# Antibody Fv design against a Mesorhizobium DUF982 protein

The target is a DUF982 domain-containing protein from Mesorhizobium, and the sequence shown may be one domain of it.

Target: MSNRALRFECVMEPNGRWMVWDAMLNLPAQFSALALIGLCHDEAVSLCRLLNETASETDAIYARQSQAS

Starting Fv: VH: EVQLVESGGGVVQPGGSLRLSCAASGFTFSDYAMHWVRQAPGKGLEWVSVIQDGTDSTYYADSVKGRFSISRDDSKNSLYLQMNSLRTEDTALYYCAKDQITYINGVPVSIGALDVWGQGTTVTVSS VL: QSVLTQPPSASGTPGQRVTISCSGSSSNIGGNGVNWYQQLPGTAPKLLIYSNSNRPSGVPDRFSGSKSGTSASLAISGLQSEDEADYYCAAYDISTGVVFGGGTKLTVL

Computed backbone of the complex, before any changes:
């Protein structure tokens, strides 16, 4: 986990709130059609951690694709 | 019964200050983000500020940033709005409102849907 | 000028279906859920619809909401005289925070 590119990142919005960014899809992360934007920092960090943990197989695929390019 | 009751409104001159209070009951106050929303006479709704649950995270509309300060005291189930450097355009009925939360794999997230509102308290800023 | 645009008024007769539009942008409606509020004369706003189409407990199913792209719509079927109120759409905007539409005054004829 620590040596691979993480799919999800915490990104600050222009207004100082936070979003969870999906680096694989290059858009705000989606959960059941809800965009993860307008979060406080703690929410964004928690969701980022959770999504990276639950996407471990996807992270491995993403990391391999990034290395191959 | 979930209730929000605002107080502390009044008449002040431009440049003056007021402190609004909102007393909450019927729910676990500390679990929810809380908002202030205002409505000028004969006008629509304008969001003012939010304070998140269990933290000092606060956000403001550009029109009040630097002049207003939102705070909460979870031990008293109370929300506050300190309003400084008041202007005539701050004249409005001020509502306190409770946010909803949803859960994303066990993580609570405030969704910006204001499901309980108080009756409002009137602030008049005039010479 | 509201970030979210609503018609200033709408009208219908009892029993009819009325729709109220809300137009925004990719920084608000396009990326997030739309909420609707009803404000009866002399009262506080009441949450009517949240996250585009969900009804809180106690809101009749004749109220419905939808979203397409950067626009949202509130529909009221079986219009009743007590539906005469101001209606506001709301959404989160990544630049300005929570934003409301200018409101629509619904008259029941």
């Amino acid at each position: 986990m620590s040596n691979r590119a993480l799919r999800f990142e915490c990104v600050m919005e222009p207004n100082g709130r936070w979003m969870v960014w999906d680096a694989m899809l290059n858009l705000p992360a989606q959960f059941s059609a809800l965009a993860l934007i307008g979060l406080c920092h703690d929410e964004a960090v928690s969701l980022c951690r959770l999504l990276n943990e639950t996407a471990s197989e996807t992270d491995a695929i993403y990391a391999r694709q990034s290395q191959a390019s | 019964e979930v209730q929000l009751v605002e107080s502390g409104g009044g008449v002040v001159q431009p440049g003056g200050s007021l402190r609004l209070s909102c007393a909450a009951s019927g729910f676990t106050f500390s679990d929810y983000a809380m908002h202030w929303v205002r409505q000028a006479p004969g006008k629509g709704l304008e969001w003012v500020s939010v304070i998140q649950d269990g933290t000092d995270s606060t956000y403001y509309a550009d029109s009040v940033k630097g002049r207003f300060s939102i705070s909460r005291d979870d031990s008293k189930n109370s929300l506050y709005l300190q309003m400084n450097s008041l202007r005539t355009e701050d004249t409005a009925l001020y509502y306190c409102a409770k946010d909803q939360i949803t859960y994303i794999n066990g993580v609570p997230v405030s969704i910006g849907a204001l499901d309980v509102w108080g009756q409002g308290t009137t602030v008049t800023v005039s010479s | 000028q509201s970030v979210l645009t609503q018609p200033p008024s709408a009208s219908g007769t009892p029993g009819q279906r009325v729709t109220i539009s809300c137009s925004g942008s990719s920084s608000n409606i396009g990326g997030n859920g739309v909420n609707w509020y009803q404000q009866l004369p002399g009262t506080a706003p009441k949450l009517l619809i949240y996250s585009n189409s969900n009804r809180p407990s106690g809101v009749p199913d004749r109220f419905s909401g939808s979203k397409s792209g950067t626009s949202a719509s509130l529909a009221i079927s079986g219009l009743q005289s007590e539906d005469e109120a101001d209606y506001y759409c709301a959404a989160y905007d990544i630049s300005t925070g929570v934003v409301f539409g200018g409101g629509t005054k619904l008259t029941v004829l």

The site spans strand residues such as E13 and R17, loops including N15, F31 and I37, and helical E43, L47 and L50. Antibody residues are marked HC (heavy chain) or LC (light chain) and numbered sequentially along each chain; unmarked residues are the target's.

All structures and binding effects here are computed, not measured. Each round mutates the incumbent, the best design so far, and is compared with it.

## Round 1: HC Y59Q and LC V98I

HC Y59, in CDR-H2, rests against R17, while LC V98, in CDR-L3, has no stable target contact. Computed binding goes down, and the incumbent stays. The model cannot place the variant reliably. Glutamine may lack the flat face that suits an arginine, though either mutation could be responsible.

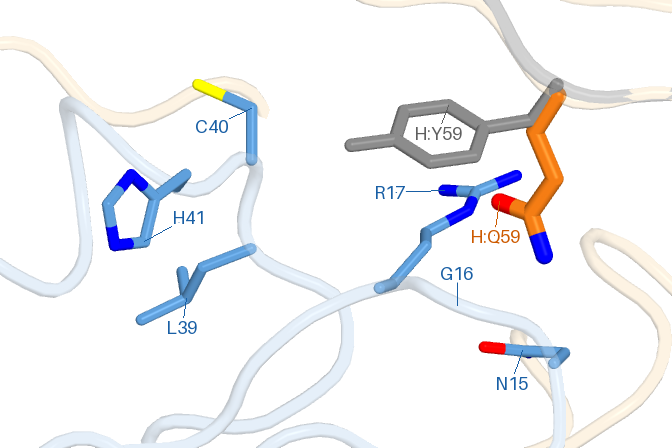
HC Y59Q overlaid on the incumbent's pose near N15 and R17, with the old side chain gray, the new one orange and target residues blue. Throughout, dashed lines are the polar contacts of just the one model drawn; the text follows the consensus of the predictions, so the two can differ.

## Round 2: HC S57D and LC G31K

HC S57 (CDR-H2) grazes C40, and LC G31 (CDR-L1) brushes A35 and I37. The variant is more likely to bind, by the model, and becomes the incumbent. HC D57 still only grazes C40, but LC K31 lies against P28. Lysine's long aliphatic stem may add packing that glycine cannot, although neither mutation is tested alone.

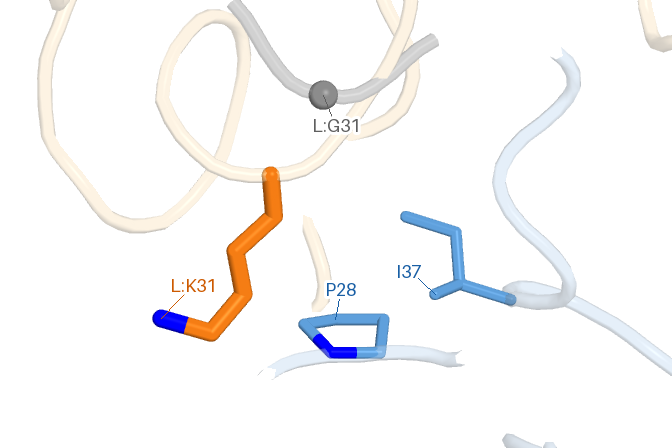
LC G31K with P28 and I37.

## Round 3: HC P108I and LC D93A

HC P108 (CDR-H3) lightly touches E43, as LC D93 (CDR-L3) does N15. Computed binding goes down sharply, and both mutations are dropped. No dependable pose emerges. Such light contacts do not explain the loss; the original residues may help shape their loops.

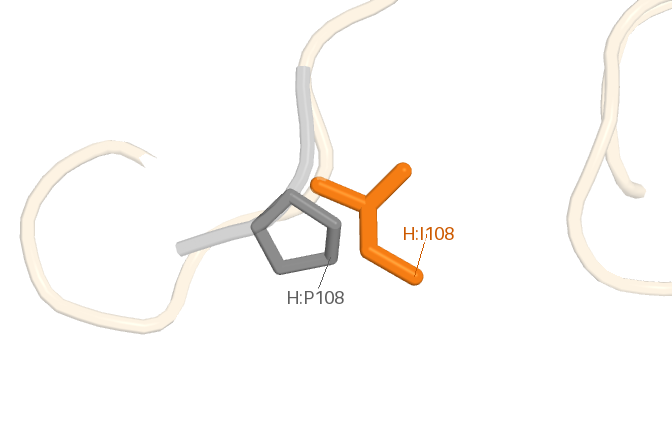
HC P108I overlaid on the incumbent's pose, with no target residue close enough to draw.

## Round 4: HC I104T and HC V109Y

In CDR-H3, HC I104 nestles against F31, L36 and L47, while HC V109 skims L39 and L47. By the model, this pair is far less likely to bind, so it is discarded. Its placement is uncertain. Threonine brings a hydroxyl to a hydrophobic patch and tyrosine adds bulk nearby, and either could hurt.

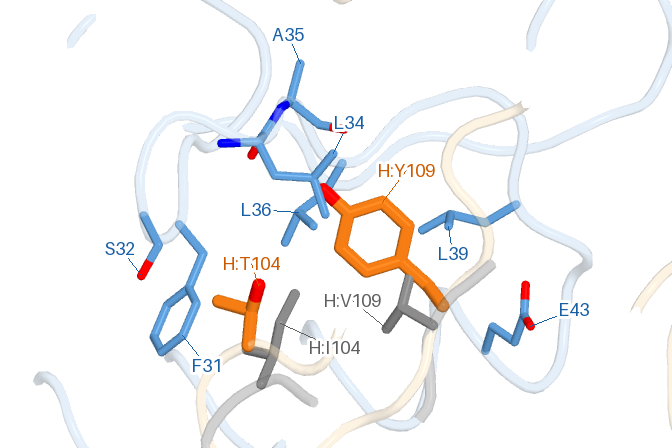
HC I104T and HC V109Y overlaid on the incumbent's pose near F31, L36 and L39.

## Round 5: HC I104W and LC N32Y

HC I104 occupies that same patch, and LC N32 (CDR-L1) sits against I37. Computed binding goes down steeply, leaving the incumbent in place. The model settles on no pose, perhaps because one or both larger rings crowd the interface.

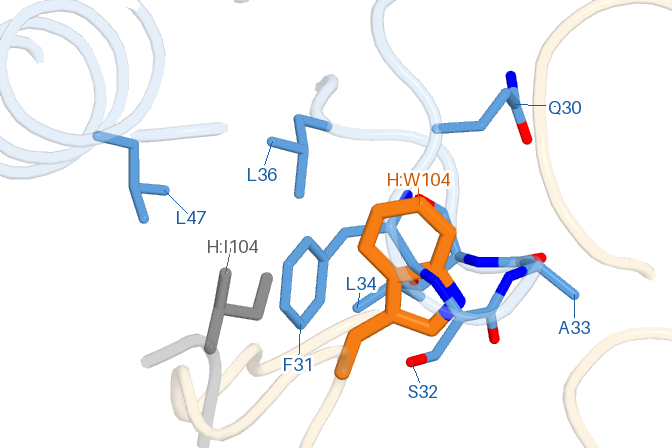
HC I104W overlaid on the incumbent's pose near F31, L36 and L47.

## Round 6: HC Y59W and HC I104P

These mutations replace HC Y59's contact with R17 and HC I104's with the hydrophobic patch. The result is much less likely to bind, by the model, and is set aside. There is no reliable structure, but tryptophan may fit poorly beside R17, or proline may distort CDR-H3.

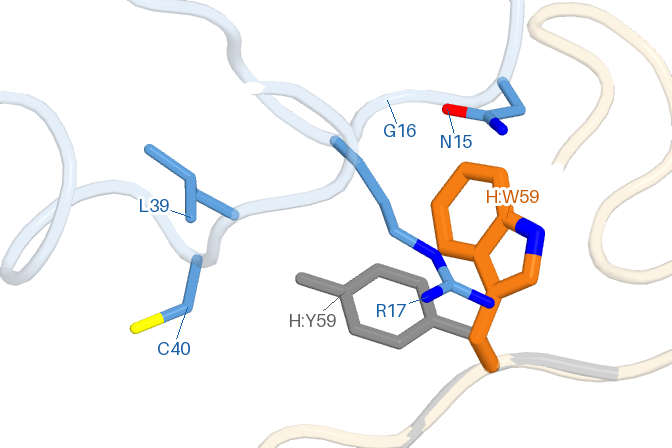
HC Y59W overlaid on the incumbent's pose near N15 and R17.

## Round 7: HC Y59S and LC N32Y

HC Y59 leans on R17, and LC N32 on I37. Computed binding again goes down a long way, and neither mutation is kept. The pose is unresolved. Serine gives up the ring beside R17, while tyrosine may be too large beside I37.

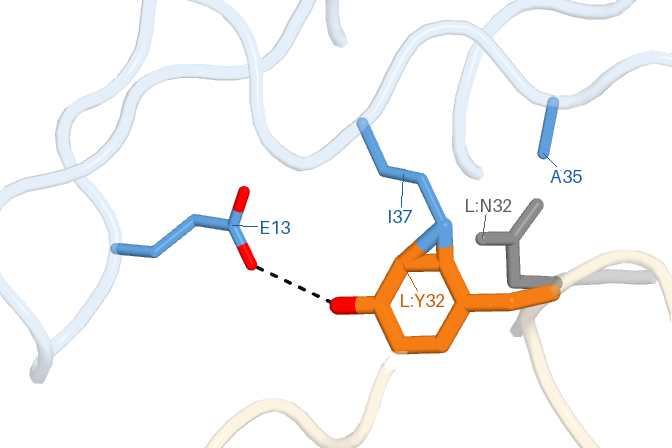
LC N32Y with E13, A35 and I37.

## Round 8: LC Y92K

LC Y92, in CDR-L3, hydrogen bonds to E13 and N15 and packs against E13, R17, I37 and G38. This single mutation makes the Fv far less likely to bind, by the model, and is rejected. No trustworthy pose remains. Lysine could in principle pair with E13, but probably cannot replace tyrosine's combination of a rigid ring and a hydroxyl.

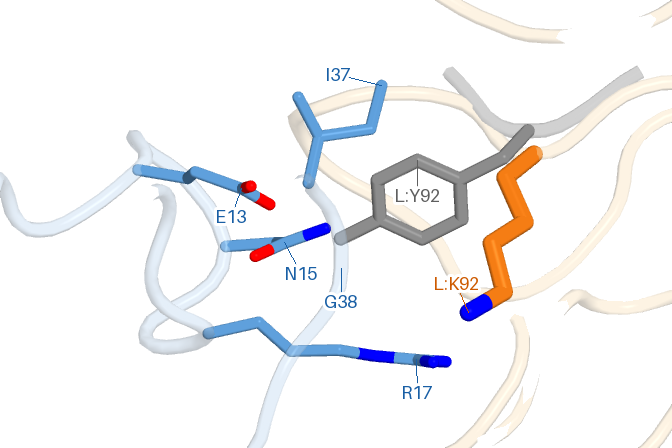
LC Y92K overlaid on the incumbent's pose among E13, N15, R17, I37 and G38.

## Round 9: HC T58W and HC Y59F

HC T58 has no consistent target contact, while neighboring HC Y59 lies against R17. Computed binding goes up, and both mutations enter the incumbent. HC W58 grazes R17, and HC F59 packs against both N15 and R17.

Elsewhere, HC D57 forms a salt bridge with R17 and replaces HC D53 as the acid uncomfortably near E43. HC V109 gains packing on L34, and LC Y92 loses its packing on R17. The benefit may come from this rearrangement around R17, but cannot be assigned to either mutation.

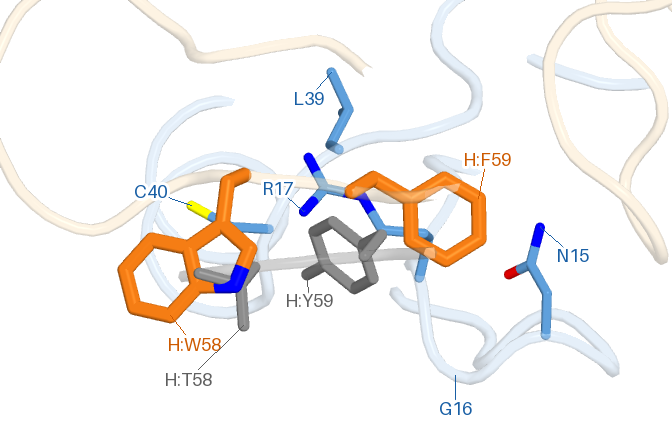
HC T58W and HC Y59F with N15 and R17.

## Round 10: HC I104G and LC N32Q

HC I104 contacts F31, L36 and L47, and LC N32 contacts I37. The model rates the variant much less likely to bind, so the incumbent holds. No convincing pose is found. Glycine would leave the hydrophobic patch uncovered and loosen the loop, and the longer glutamine may also contribute.

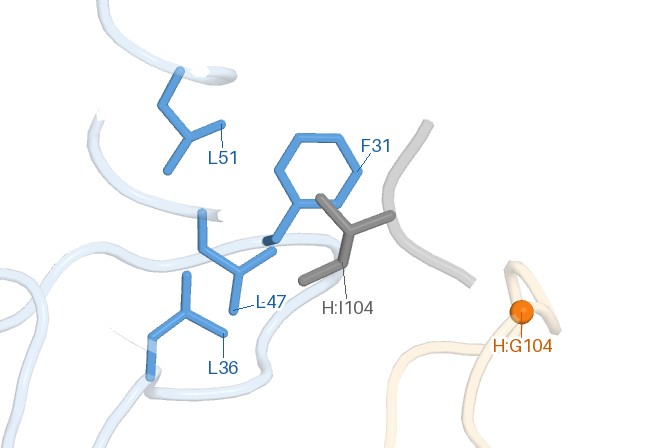
HC I104G overlaid on the incumbent's pose near F31, L36 and L47.

## Round 11: HC Q52Y and LC S95H

HC Q52 (CDR-H2) just reaches R17, and LC S95 (CDR-L3) brushes P14 and N15. Computed binding goes up, making this the new incumbent. HC Y52 hydrogen bonds to R17 and packs against it, while LC H95 rests on P14; HC V109 loses its packing on L34. Both rings turn marginal contacts into fuller ones, which plausibly explains their joint gain.

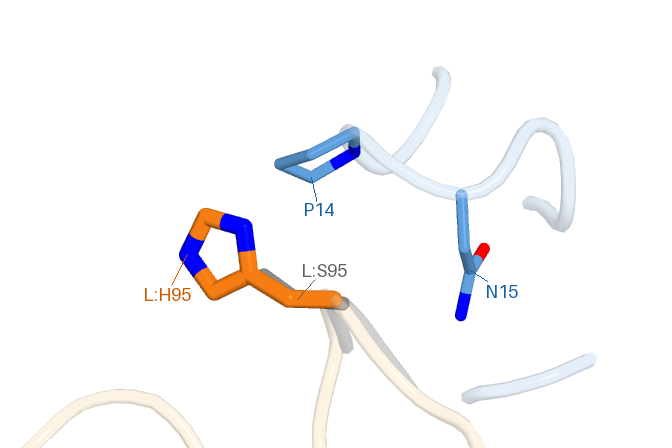
LC S95H with P14 and N15.

## Round 12: HC F59W and LC I94E

HC F59 lies against N15 and R17. LC I94 (CDR-L3) packs against E13, P14 and I37, and its backbone hydrogen bonds to N15. The pair is far less likely to bind, by the model, and is dropped. The complex cannot be placed with confidence. Glutamate may be repelled by E13, and tryptophan may be oversized.

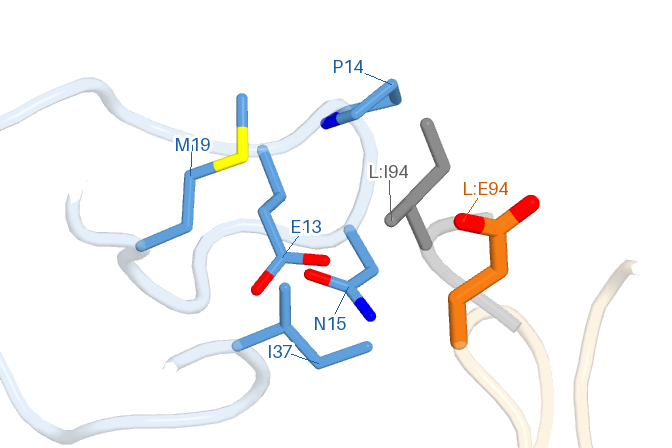
LC I94E with E13, P14, N15 and I37.

## Round 13: HC Y103N and HC I104T

In CDR-H3, HC Y103 skims F31 and HC I104 covers F31, L36 and L47. Computed binding goes down heavily, and the incumbent is unchanged. No pose is dependable, but two smaller, polar side chains seem a poor match for this greasy surface.

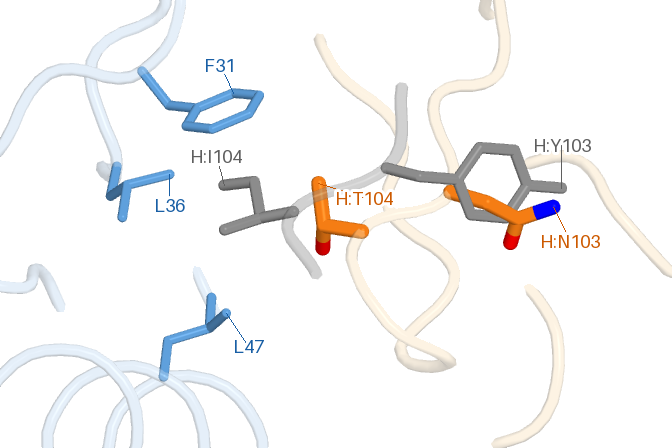
HC Y103N and HC I104T overlaid on the incumbent's pose near F31, L36 and L47.

## Round 14: LC N32S

LC N32 sits against I37. With serine there, the Fv is more likely to bind, by the model, and the mutation is carried forward. LC S32 only brushes I37, so added contact does not explain the gain. A smaller side chain may relieve crowding, consistent with the losses in the paired variants carrying tyrosine or glutamine here.

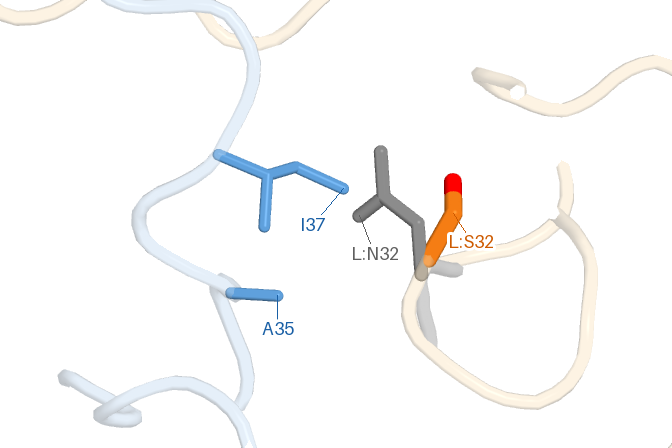
LC N32S with A35 and I37.

## Round 15: HC V107F and LC I94N

HC V107 (CDR-H3) rests on L47. LC I94 packs against E13 and P14, with backbone hydrogen bonds to N15. Computed binding goes down, so the incumbent stays. HC F107 spreads across E43, S46 and L47, HC V109 regains L34, and LC N94 keeps its predecessor's contacts. Those contacts do not account for the loss, though asparagine may pack less favorably than isoleucine.

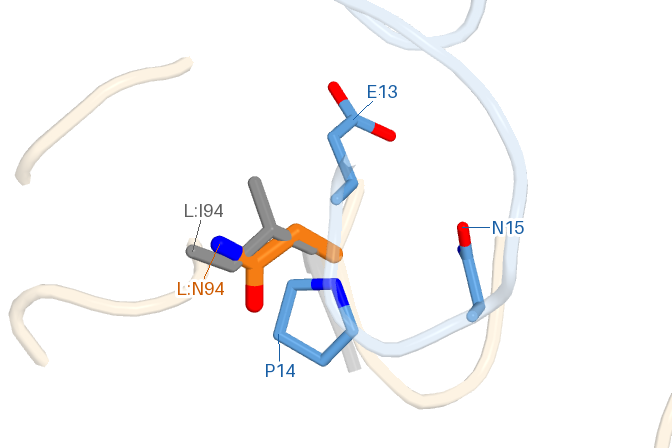
LC I94N with E13, P14 and N15.

## Round 16: HC T102L and LC I94N

HC T102 (CDR-H3) grazes L34, and LC I94 meets E13, P14 and N15 as before. By the model, the variant is much less likely to bind, and it is discarded. HC L102 packs against L34, and LC N94 again preserves the contacts, leaving the loss unexplained. LC I94N is a suspect because it recurs, but it is never isolated.

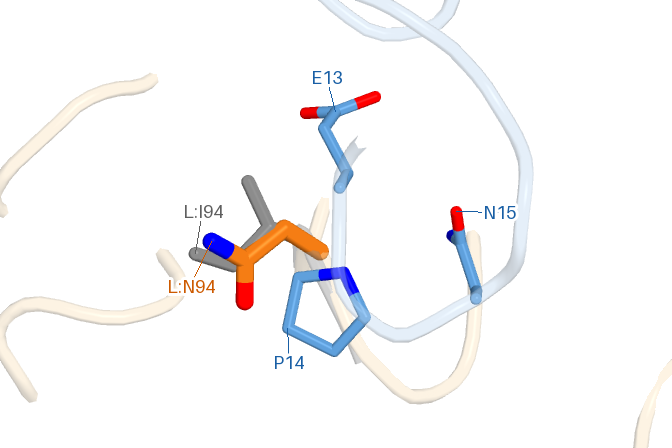
LC I94N beside E13, P14 and N15.

## Round 17: HC I104W and LC Y92L

HC I104 covers F31, L36 and L47. LC Y92 hydrogen bonds to E13 and N15 and packs against E13, I37 and G38. Computed binding goes down sharply, and neither mutation is kept.

HC W104 retains F31 and L47 but trades L36 for L50 and L51, while LC L92 retains only I37. HC Y52 gains a hydrogen bond to the G38 backbone and packing on L39 and C40. However, the HC D57 salt bridge to R17 and HC F59's packing on N15 disappear. The lost polar contacts probably outweigh the additions.

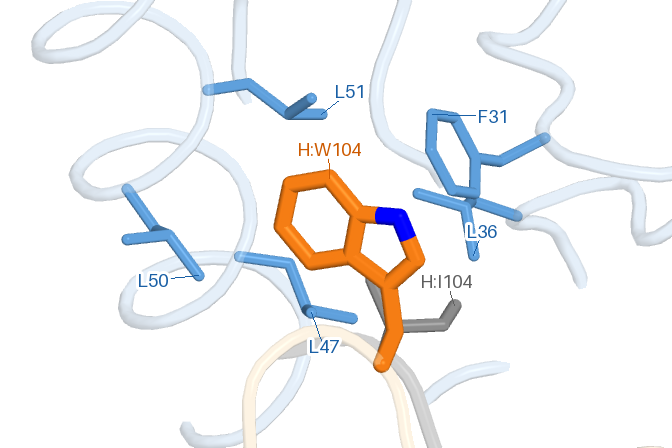
HC I104W with F31, L36, L47, L50 and L51.

## The resulting design

The best design comes from round 14 and carries HC Q52Y, S57D, T58W and Y59F with LC G31K, N32S and S95H. It is far more likely to bind than the starting Fv, by the model, and its predicted interface is moderately confident.

Final Fv: VH: EVQLVESGGGVVQPGGSLRLSCAASGFTFSDYAMHWVRQAPGKGLEWVSVIYDGTDDWFYADSVKGRFSISRDDSKNSLYLQMNSLRTEDTALYYCAKDQITYINGVPVSIGALDVWGQGTTVTVSS VL: QSVLTQPPSASGTPGQRVTISCSGSSSNIGKSGVNWYQQLPGTAPKLLIYSNSNRPSGVPDRFSGSKSGTSASLAISGLQSEDEADYYCAAYDIHTGVVFGGGTKLTVL

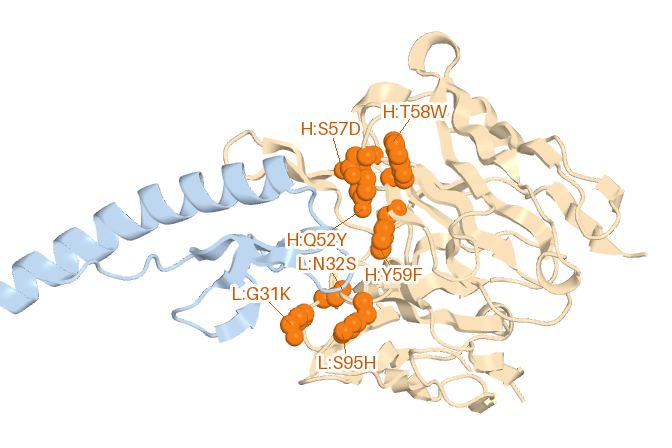
The whole final complex, with the target pale blue, the Fv pale orange and side chains that differ from the start as orange spheres.

## What this target wants

Around E13, P14 and N15, the predictions favor tyrosine at LC 92 for hydrogen bonding and packing, isoleucine at LC 94 with its backbone bonded to N15, and histidine at LC 95. Around R17, they favor tyrosine at HC 52, an acid at HC 57 and phenylalanine at HC 59.

The F31, L36 and L47 patch appears to suit medium-sized aliphatic side chains, HC I104 and HC V107, with HC N105 resting on nearby L50. The predictions also favor a long side chain at LC 31, reaching P28, and a small one at LC 32, beside I37.

They argue against replacing LC Y92 or HC I104, putting polar side chains at LC 94, or using tryptophan or a non-aromatic residue at HC 59. Only LC Y92K and LC N32S are tested alone, so the other preferences are inferred from paired mutations and modelled contacts.